# A minibinder against 2-C-methyl-D-erythritol 4-phosphate cytidylyltransferase

The starting design was a 73-residue minibinder that laid two helices and their connecting loop against the bacterial enzyme 2-C-methyl-D-erythritol 4-phosphate cytidylyltransferase. All structures and binding outcomes described here were computed, not measured.

Target sequence: MSKVYGLILASGTGERAGFPVPKQFIKVAGKTILEYSLDAFERSDKVDEIITIIHPEFKDLTEKIIKNKYKKVTKVLKGGRIRQESSYRGIYAIDDEHSFVLIHDGVRPFISQKIIDNCIDALKYYDAVAVAIPSVDTLIEINDSKFICHIPDRRSIMRVQTPQAFKLGIIKKAHNLALIDKEVEFTDDCSLVLKYKCAEVYVVNGEERNIKITYPEDLLMFEKFLEEKGMGSKE

Starting binder sequence: RRPPPLTRRQRRRKRRQLTKQREFISEWGAELLREGEGADPDDVRAAQRALADWLRQLEDFLQAPPGSDEDEQ

The predicted pose of the binder on its target:
């Protein structure tokens, strides 16, 4: 059976837009946002190891925060200049060529066991898996003159989330090919797989609440979520 | 353990990828060398694994036989 790795990307310094510290280190109910994301992967019966990628400035702090709390967190590595480089470094921290990897934004603390399980189950049949939800708004395509040239069918348009899940060999191949195109910045991992035709990407259902913490208001939403679920400080 | 054949176009693409990958690994390694003995072993091992994989790919590339002439169009 293939070994399953959770690769948690938390190497951003965060924007200065309303946050006093990088988002992954903000505490809600006594724990950092990063810890809540780690909790979800730690609790999974199907995840074997967790690797966390942290901005160099915060690596020692992170190791201190998570030390002796997470049996499955086996490595904390330094991230690169951009998300793509951080993901690359994490992928090469995995020593089992036949493994599965779930790559997840450390600032998505709402992630559920159902989503994690669905990603892992789908990897039994597919080489690359994305998590997505339907778009609630009509989307438009415009031309260079700023006229609408196409309105896609809303049922065929989805908003991507993380985790994004891969057989290790597939995502390694995609990342290595992407190094040719330095002028293209990729903000997720499935885009590399598609751009370089390394595999088809299967979509599993996400959840509306599986948001990326972006605004301070999202922290209030998360606090309410924890209270409703009896998670966090009730320890 | 025989590498698959490569056409001229596939060979040129693979050579470019290997070149860029080596440059990336070199930049990563330089970062770790600046940390000296303070570099975390896990970070160093990940970079070493990337280099080892690059070497394996290079060996396969050098050993790959020519592909079909039809694939060079």
């Amino acid at each position: 059976m293939s070994k399953v790795y959770g690769l948690i990307l938390a190497s951003g310094t965060g924007e200065r837009a309303g946050f006093p510290v990088p988002k992954q280190f903000i505490k809600v109910a006594g724990k950092t946002i990063l810890e809540y994301s780690l909790d979800a992967f730690e609790r999974s019966d199907k995840v074997d190891e967790i690797i966390t990628i942290i901005h160099p400035e915060f690596k020692d702090l992170t190791e201190k925060i998570i030390k002796n709390k997470y049996k499955k967190v086996t490595k904390v590595l330094k991230g690169g200049r951009i998300r793509q480089e951080s993901s690359y470094r994490g992928i090469y921290a995995i020593d089992d060529e036949h493994s599965f990897v779930l790559i997840h934004d450390g600032v998505r603390p709402f992630i559920s066991q159902k989503i994690i399980d669905n990603c892992i189950d789908a990897l039994k049949y597919y080489d690359a898996v994305a998590v997505a939800i339907p778009s609630v708004d009509t989307l438009i395509e415009i031309n260079d003159s700023k006229f609408i040239c196409h309105i896609p069918d809303r049922r065929s348009i989805m908003r991507v989330q993380t985790p994004q899940a891969f057989k290790l060999g597939i995502i390694k191949k995609a990342h290595n090919l992407a190094l040719i195109d330095k002028e293209v910045e990729f903000t997720d991992d499935c885009s590399l797989v598609l751009k370089y035709k390394c595999a088809e990407v299967y979509v599993v259902n996400g959840e509306e609440r599986n948001i990326k913490i972006t605004y301070p208001e999202d922290l209030l939403m998360f606090e309410k979520f924890l209270e409703e679920k009896g998670m966090g400080s009730k320890e | 353990r025989r590498p698959p054949p490569l056409t001229r176009r596939q060979r040129r693409r693979k050579r470019r990828q290997l070149t860029k990958q080596r440059e990336f690994i070199s930049e990563w390694g330089a970062e770790l060398l600046r940390e000296g003995e303070g570099a975390d072993p896990d970070d160093v091992r990940a970079a070493q694994r990337a280099l080892a994989d690059w070497l394996r790919q290079l060996e396969d590339f050098l050993q790959a036989p020519p592909g079909s002439d039809e694939d060079e169009q």

On the binder's first helix, Q17, K20 and Q21 met the target helix carrying N176, L177, L179 and I180, while binder F24, W28 and E31 faced the one carrying E85, Y88 and R89. Around the binder's loop, the acidic E35, D40, D42 and D43 lay among target K59, K75 and K78. The second helix ran past target Y92, A93 and D95.

Each trial made one replacement in the running best and was compared with it.

## The second helix beside target Y92 and D95

The first trial made R49N. Binder R49 had rested against target Y92 and D95 and hydrogen-bonded to the Y92 backbone. When it came to this replacement, predicted binding got better, and N49 was carried forward. The asparagine preserved the interactions with Y92 and added a hydrogen bond to D95, which also gained a salt bridge with binder R45. The shorter side chain may have let both binder residues engage the same aspartate.

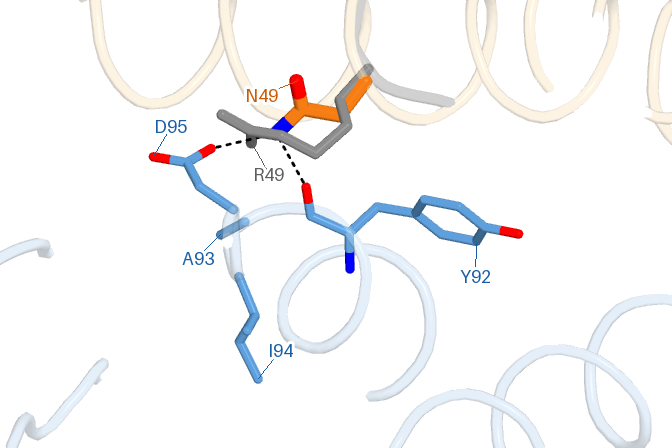
R49N beside target Y92, A93, I94 and D95, with the old side chain gray, the new one orange and target residues blue. Only one of the repeated predictions is pictured each time, with dashes for its possible hydrogen bonds; some don't hold up in repeat predictions, and the text doesn't count them.

## Around the binder's loop

Next came D43Y. Binder D43 had formed a salt bridge with target K59, lain against L77 and K78, and hydrogen-bonded to the K78 backbone. Once the tyrosine was introduced, the design became a far weaker binder in the prediction, so D43 stayed. The variant could not be placed reliably on the target. A bulky neutral ring was probably a poor substitute for a compact carboxylate that served both a lysine and the backbone.

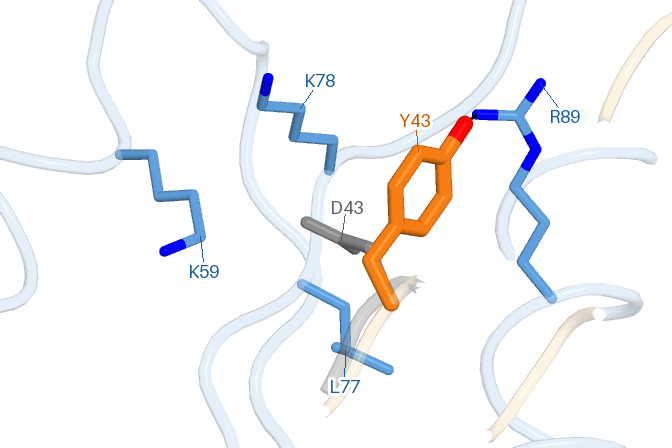
D43Y with target K59, L77, K78 and R89.

The neighboring replacement, D42E, lengthened a binder side chain that had leaned on target K75. The model suggested that it greatly loosened binding relative to the running best, and it was set aside. No dependable arrangement emerged to explain why. Since the charge was unchanged, the added length or flexibility may have been responsible.

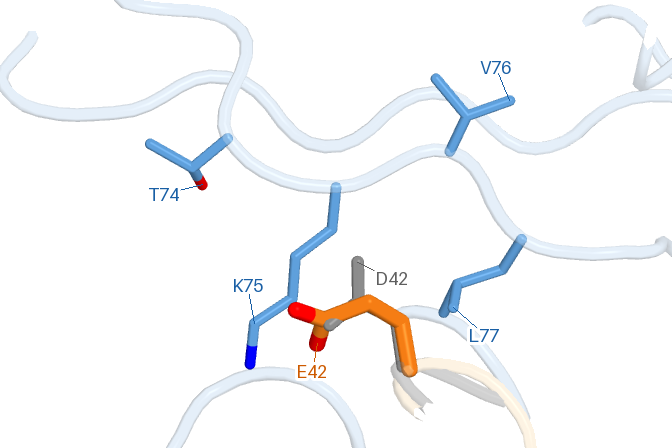
D42E with target T74, K75, V76 and L77.

E35Q exchanged an acid for its amide where the binder had made a salt bridge with target K78. The binder bearing it was predicted to underperform the running best by a wide margin, and E35 remained. The variant's placement was uncertain, but glutamine is nearly the same size as glutamate, which pointed to the lost charge as the cause.

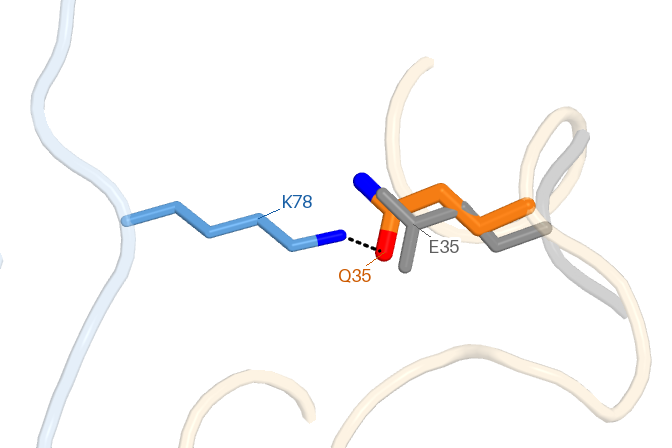
E35Q with target K78.

R34E reversed the charge of a first-helix residue that had no lasting contact with the target. With this replacement, the modeled binder appeared to bind more tightly, and E34 joined N49 in the running best. The glutamate made no lasting contact either, so contacts did not explain the gain. A more negative surface may have suited the target's lysine-rich patch at a distance.

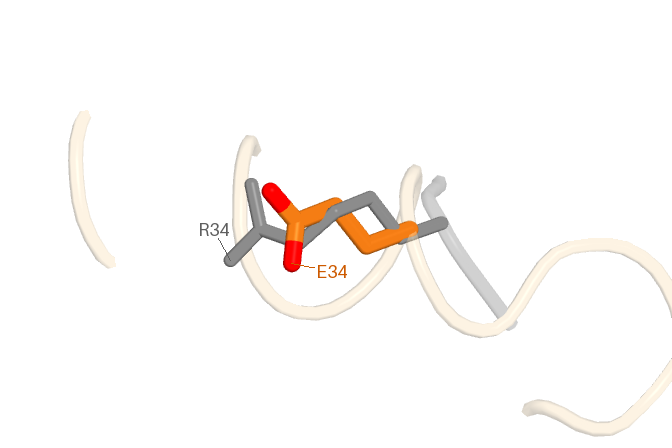
R34E, with no target residue close enough to be drawn.

## Along the target helix from E85 to A93

D53L put a hydrophobic side chain on the second helix, where binder D53 had touched target Y92 and hydrogen-bonded to it. In this case, predicted binding got far worse, and D53 was retained. Leucine still touched Y92 but could not supply the hydrogen bond. On the other helix, binder Q17 lost contact with target L177, and binder Q21 lost its hydrogen bond to target Y88. The polar link at position 53 may therefore have helped align both helices.

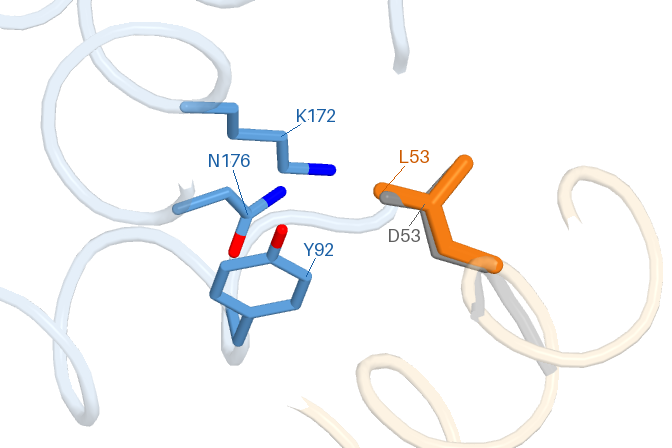
D53L with target Y92, K172 and N176.

A46L enlarged a second-helix residue that had sat against target A93. Once leucine was introduced, the design became a weaker binder in the model, so A46 stayed. L46 reached target L77 and R89 as well as A93, and binder Q21 gained a hydrogen bond to target Y92. However, binder D40 no longer rested on target K59 or lay near E63, and binder D42 shifted from target K75 to L77. The extra bulk seemed to have displaced the loop, at a cost the new contacts did not repay.

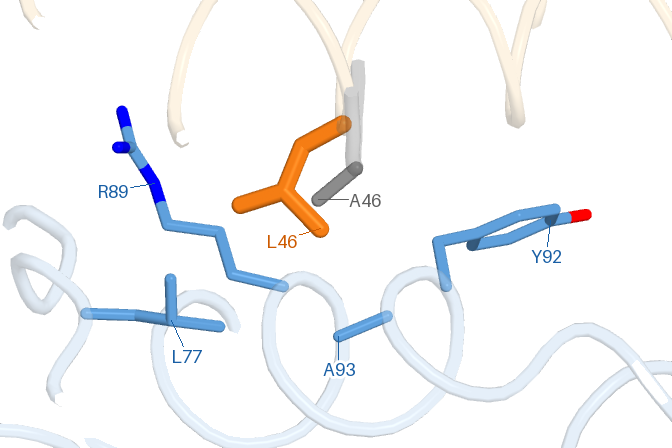
A46L with target L77, R89, Y92 and A93.

E31Q neutralized the first-helix glutamate that had formed a salt bridge with target R89. The modeled complex suggested much looser binding than the running best, and the replacement was dropped. Q31 still hydrogen-bonded to R89, and binder R56 gained a salt bridge with target E97. Apparently neither made up for losing the charge pair with R89.

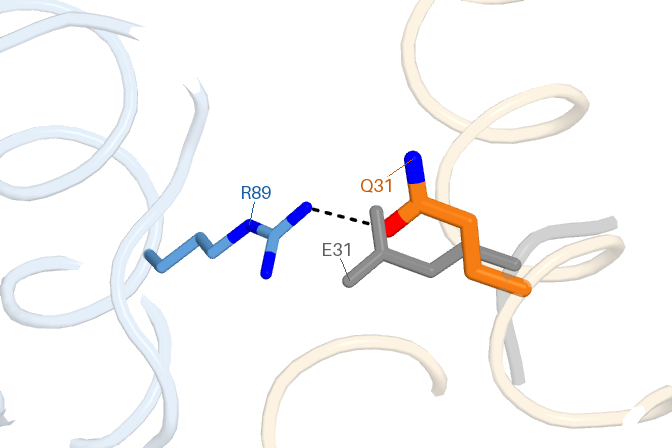
E31Q with target R89.

W28Y placed a smaller aromatic ring where binder W28 had nestled against target Y88 and R89. The binder bearing it fell far short of the running best in predicted binding and was not kept. No trustworthy complex was obtained. Tryptophan's broad indole can cover an aromatic neighbor and an arginine together, and tyrosine may have offered too little surface to do so.

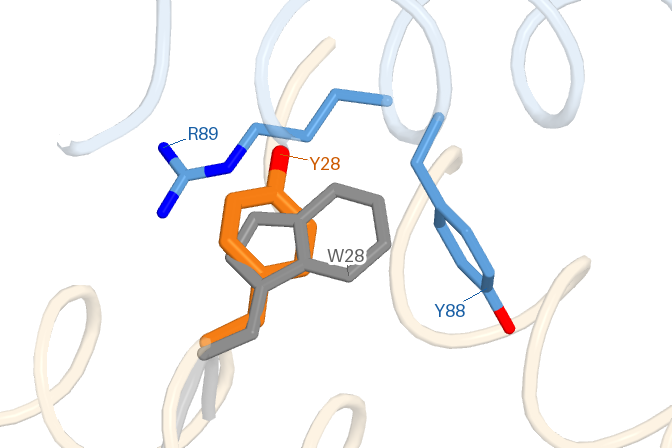
W28Y with target Y88 and R89, the variant laid onto the earlier design's pose.

W28E tried an acid in place of the same tryptophan, again opposite target Y88 and R89. With glutamate, the binder appeared to bind far less tightly in the model, and W28 remained. The binder adopted a different pose, in which E28 had no persistent target partner. Together with the tyrosine result, this suggested that the site needed the indole's size and shape, despite the positive charge nearby.

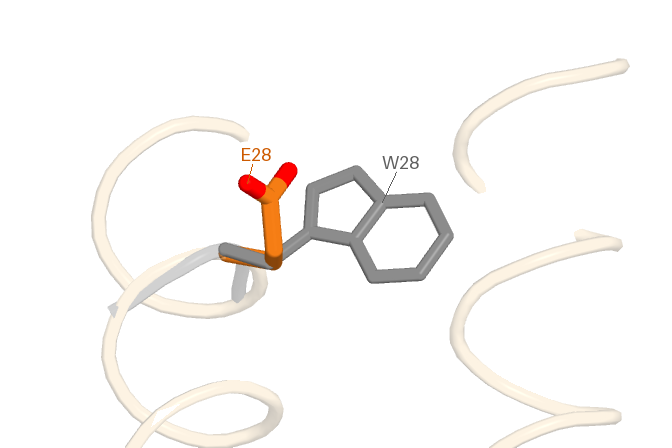
W28E, with the old binder laid onto the new pose and no target residue close enough to be drawn.

## The first helix beside target L179 and I180

R16L changed a binder arginine that lay against target I180 in the running best. Here, predicted binding got better, and L16 was carried forward with E34 and N49. The leucine touched the same isoleucine. The gain plausibly came from a better chemical match, since leucine can cover a nonpolar surface without bringing along a charge that prefers water.

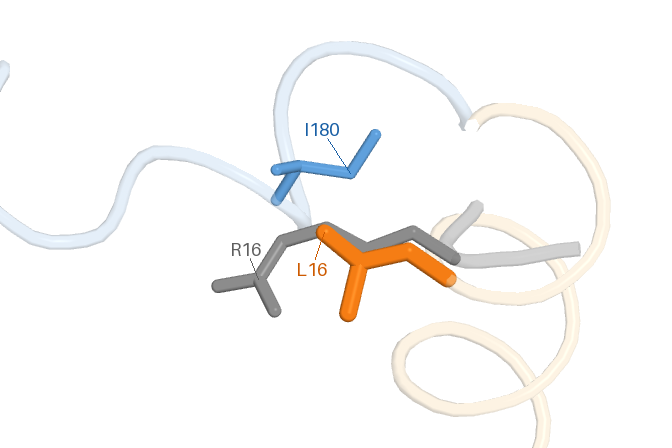
R16L with target I180.

F24L removed a binder ring that had contacted target E85, Y88 and L179. The binder bearing it was predicted to perform much like the running best, which kept F24. Leucine retained only Y88, while binder Q17 and Q21 no longer rested against target L177 and N176, respectively. A hydrophobic contact with Y88 may have been enough at this position.

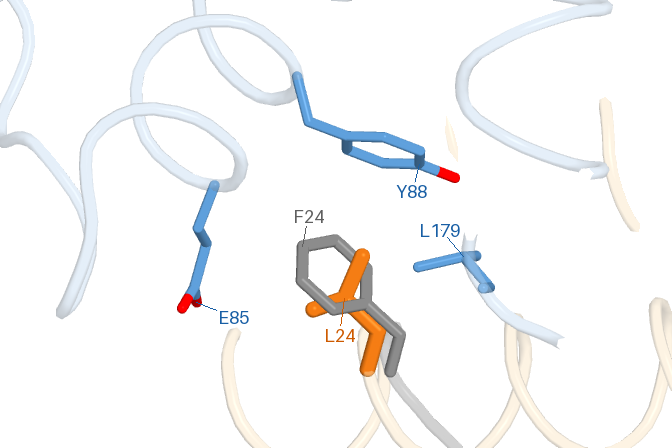
F24L with target E85, Y88 and L179.

## The target-facing side of the second helix

A46W placed the largest side chain where binder alanine had met target A93. The modeled complex suggested that it sharply loosened binding compared with the running best, so alanine stayed. W46 touched target Y88, R89, Y92 and A93, but close contact was lost between binder W28 and target Y88, binder E35 and target K78, and binder D43 and target L77. The penalty grew from leucine to tryptophan, consistent with a tight space in which bulk disturbed the surrounding interface.

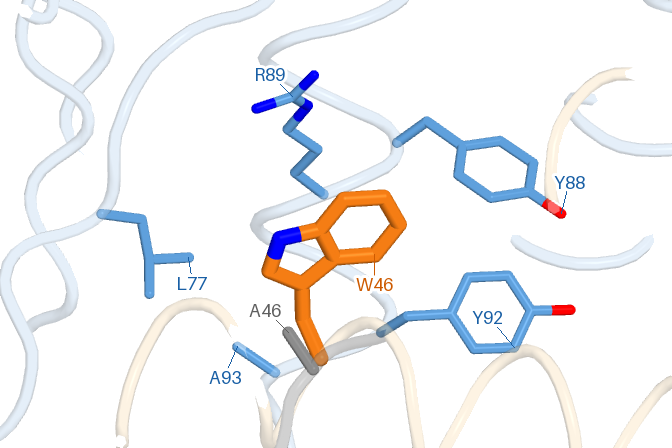
A46W with target L77, Y88, R89, Y92 and A93.

D42A trimmed the binder aspartate that leaned on target K75. With alanine, the binder appeared to bind about as tightly in the prediction, and the running best kept D42. A42 only grazed target K75 and L77. Read alongside D42E, this implied that a short side chain mattered more here than a negative charge.

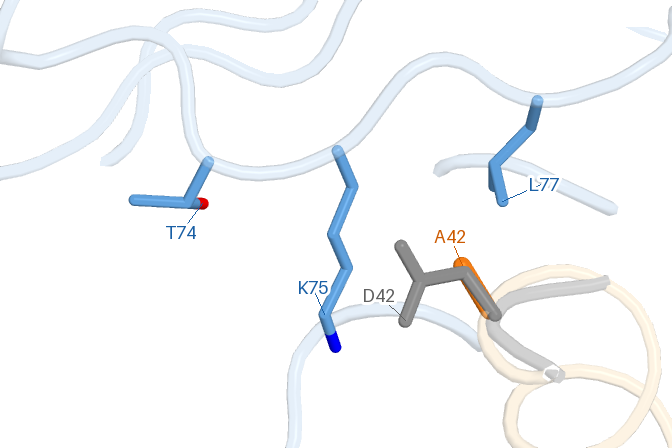
D42A with target T74, K75 and L77.

R45Y replaced the binder arginine that formed a salt bridge with target D95. Predicted binding stayed about where it was, and R45 was kept. The tyrosine hydrogen-bonded to D95 and lay against target K75. Binder D42 gained a hydrogen bond to the backbone of target V76, while binder N49 lost its bond to D95. These gains and losses may have roughly canceled.

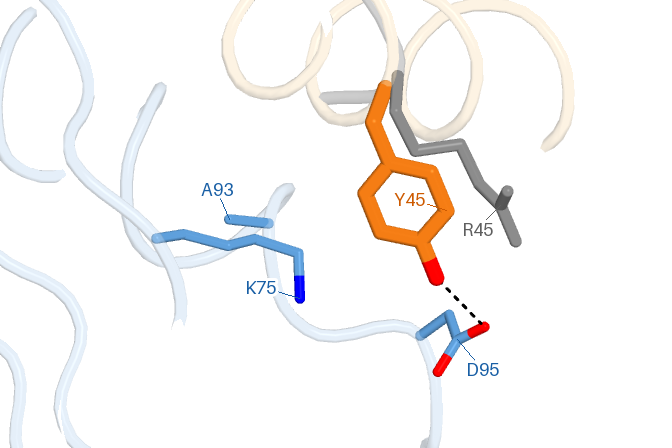
R45Y with target K75, A93 and D95.

R56F put an aromatic ring where binder R56, in the running best, made a salt bridge with target E97. Once it was introduced, the design was predicted to be neither appreciably tighter nor weaker, so R56 remained. F56 found no regular partner on the target, suggesting that this peripheral salt bridge had contributed little.

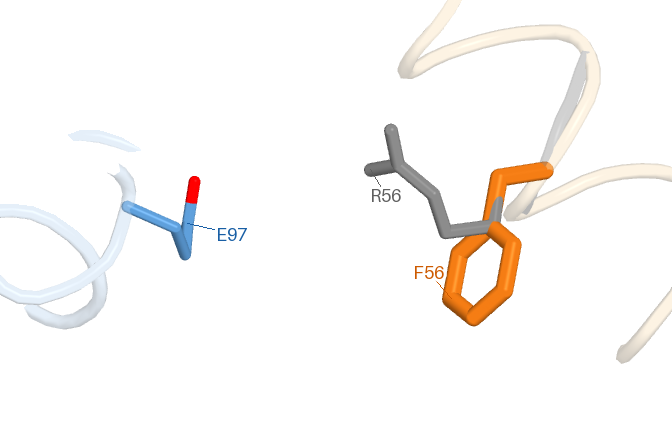
R56F with target E97.

## The interface as a whole

The best design in the series combined R16L, R34E and R49N. It ranked far above the start in predicted binding, and its interface was modeled with confidence.

Final binder sequence: RRPPPLTRRQRRRKRLQLTKQREFISEWGAELLEEGEGADPDDVRAAQNALADWLRQLEDFLQAPPGSDEDEQ

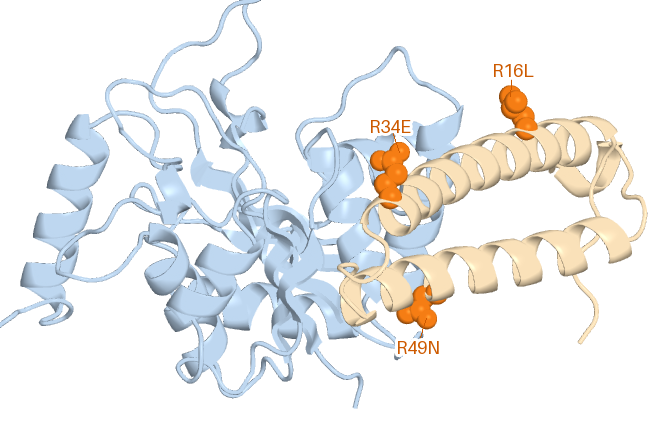
The whole final complex, with the target pale blue, the binder pale orange and side chains that differ from the start shown as orange spheres.

The predictions favored a binder with tryptophan at 28 against target Y88 and R89, and acids at 31, 35 and 43 paired with target R89, K78 and K59, respectively. Beside target Y92 they preferred short hydrogen-bonding side chains, asparagine at binder position 49 and aspartate at 53. They also favored leucine at 16 against target I180, and glutamate over arginine at 34, outside the direct contacts. Binder positions 24, 45 and 56 tolerated the replacements tried.

The changes to avoid, by the same predictions, were neutralizing the acids at 31, 35, 43 or 53, giving up the indole at 28, lengthening the side chain at 42 and enlarging the alanine at 46.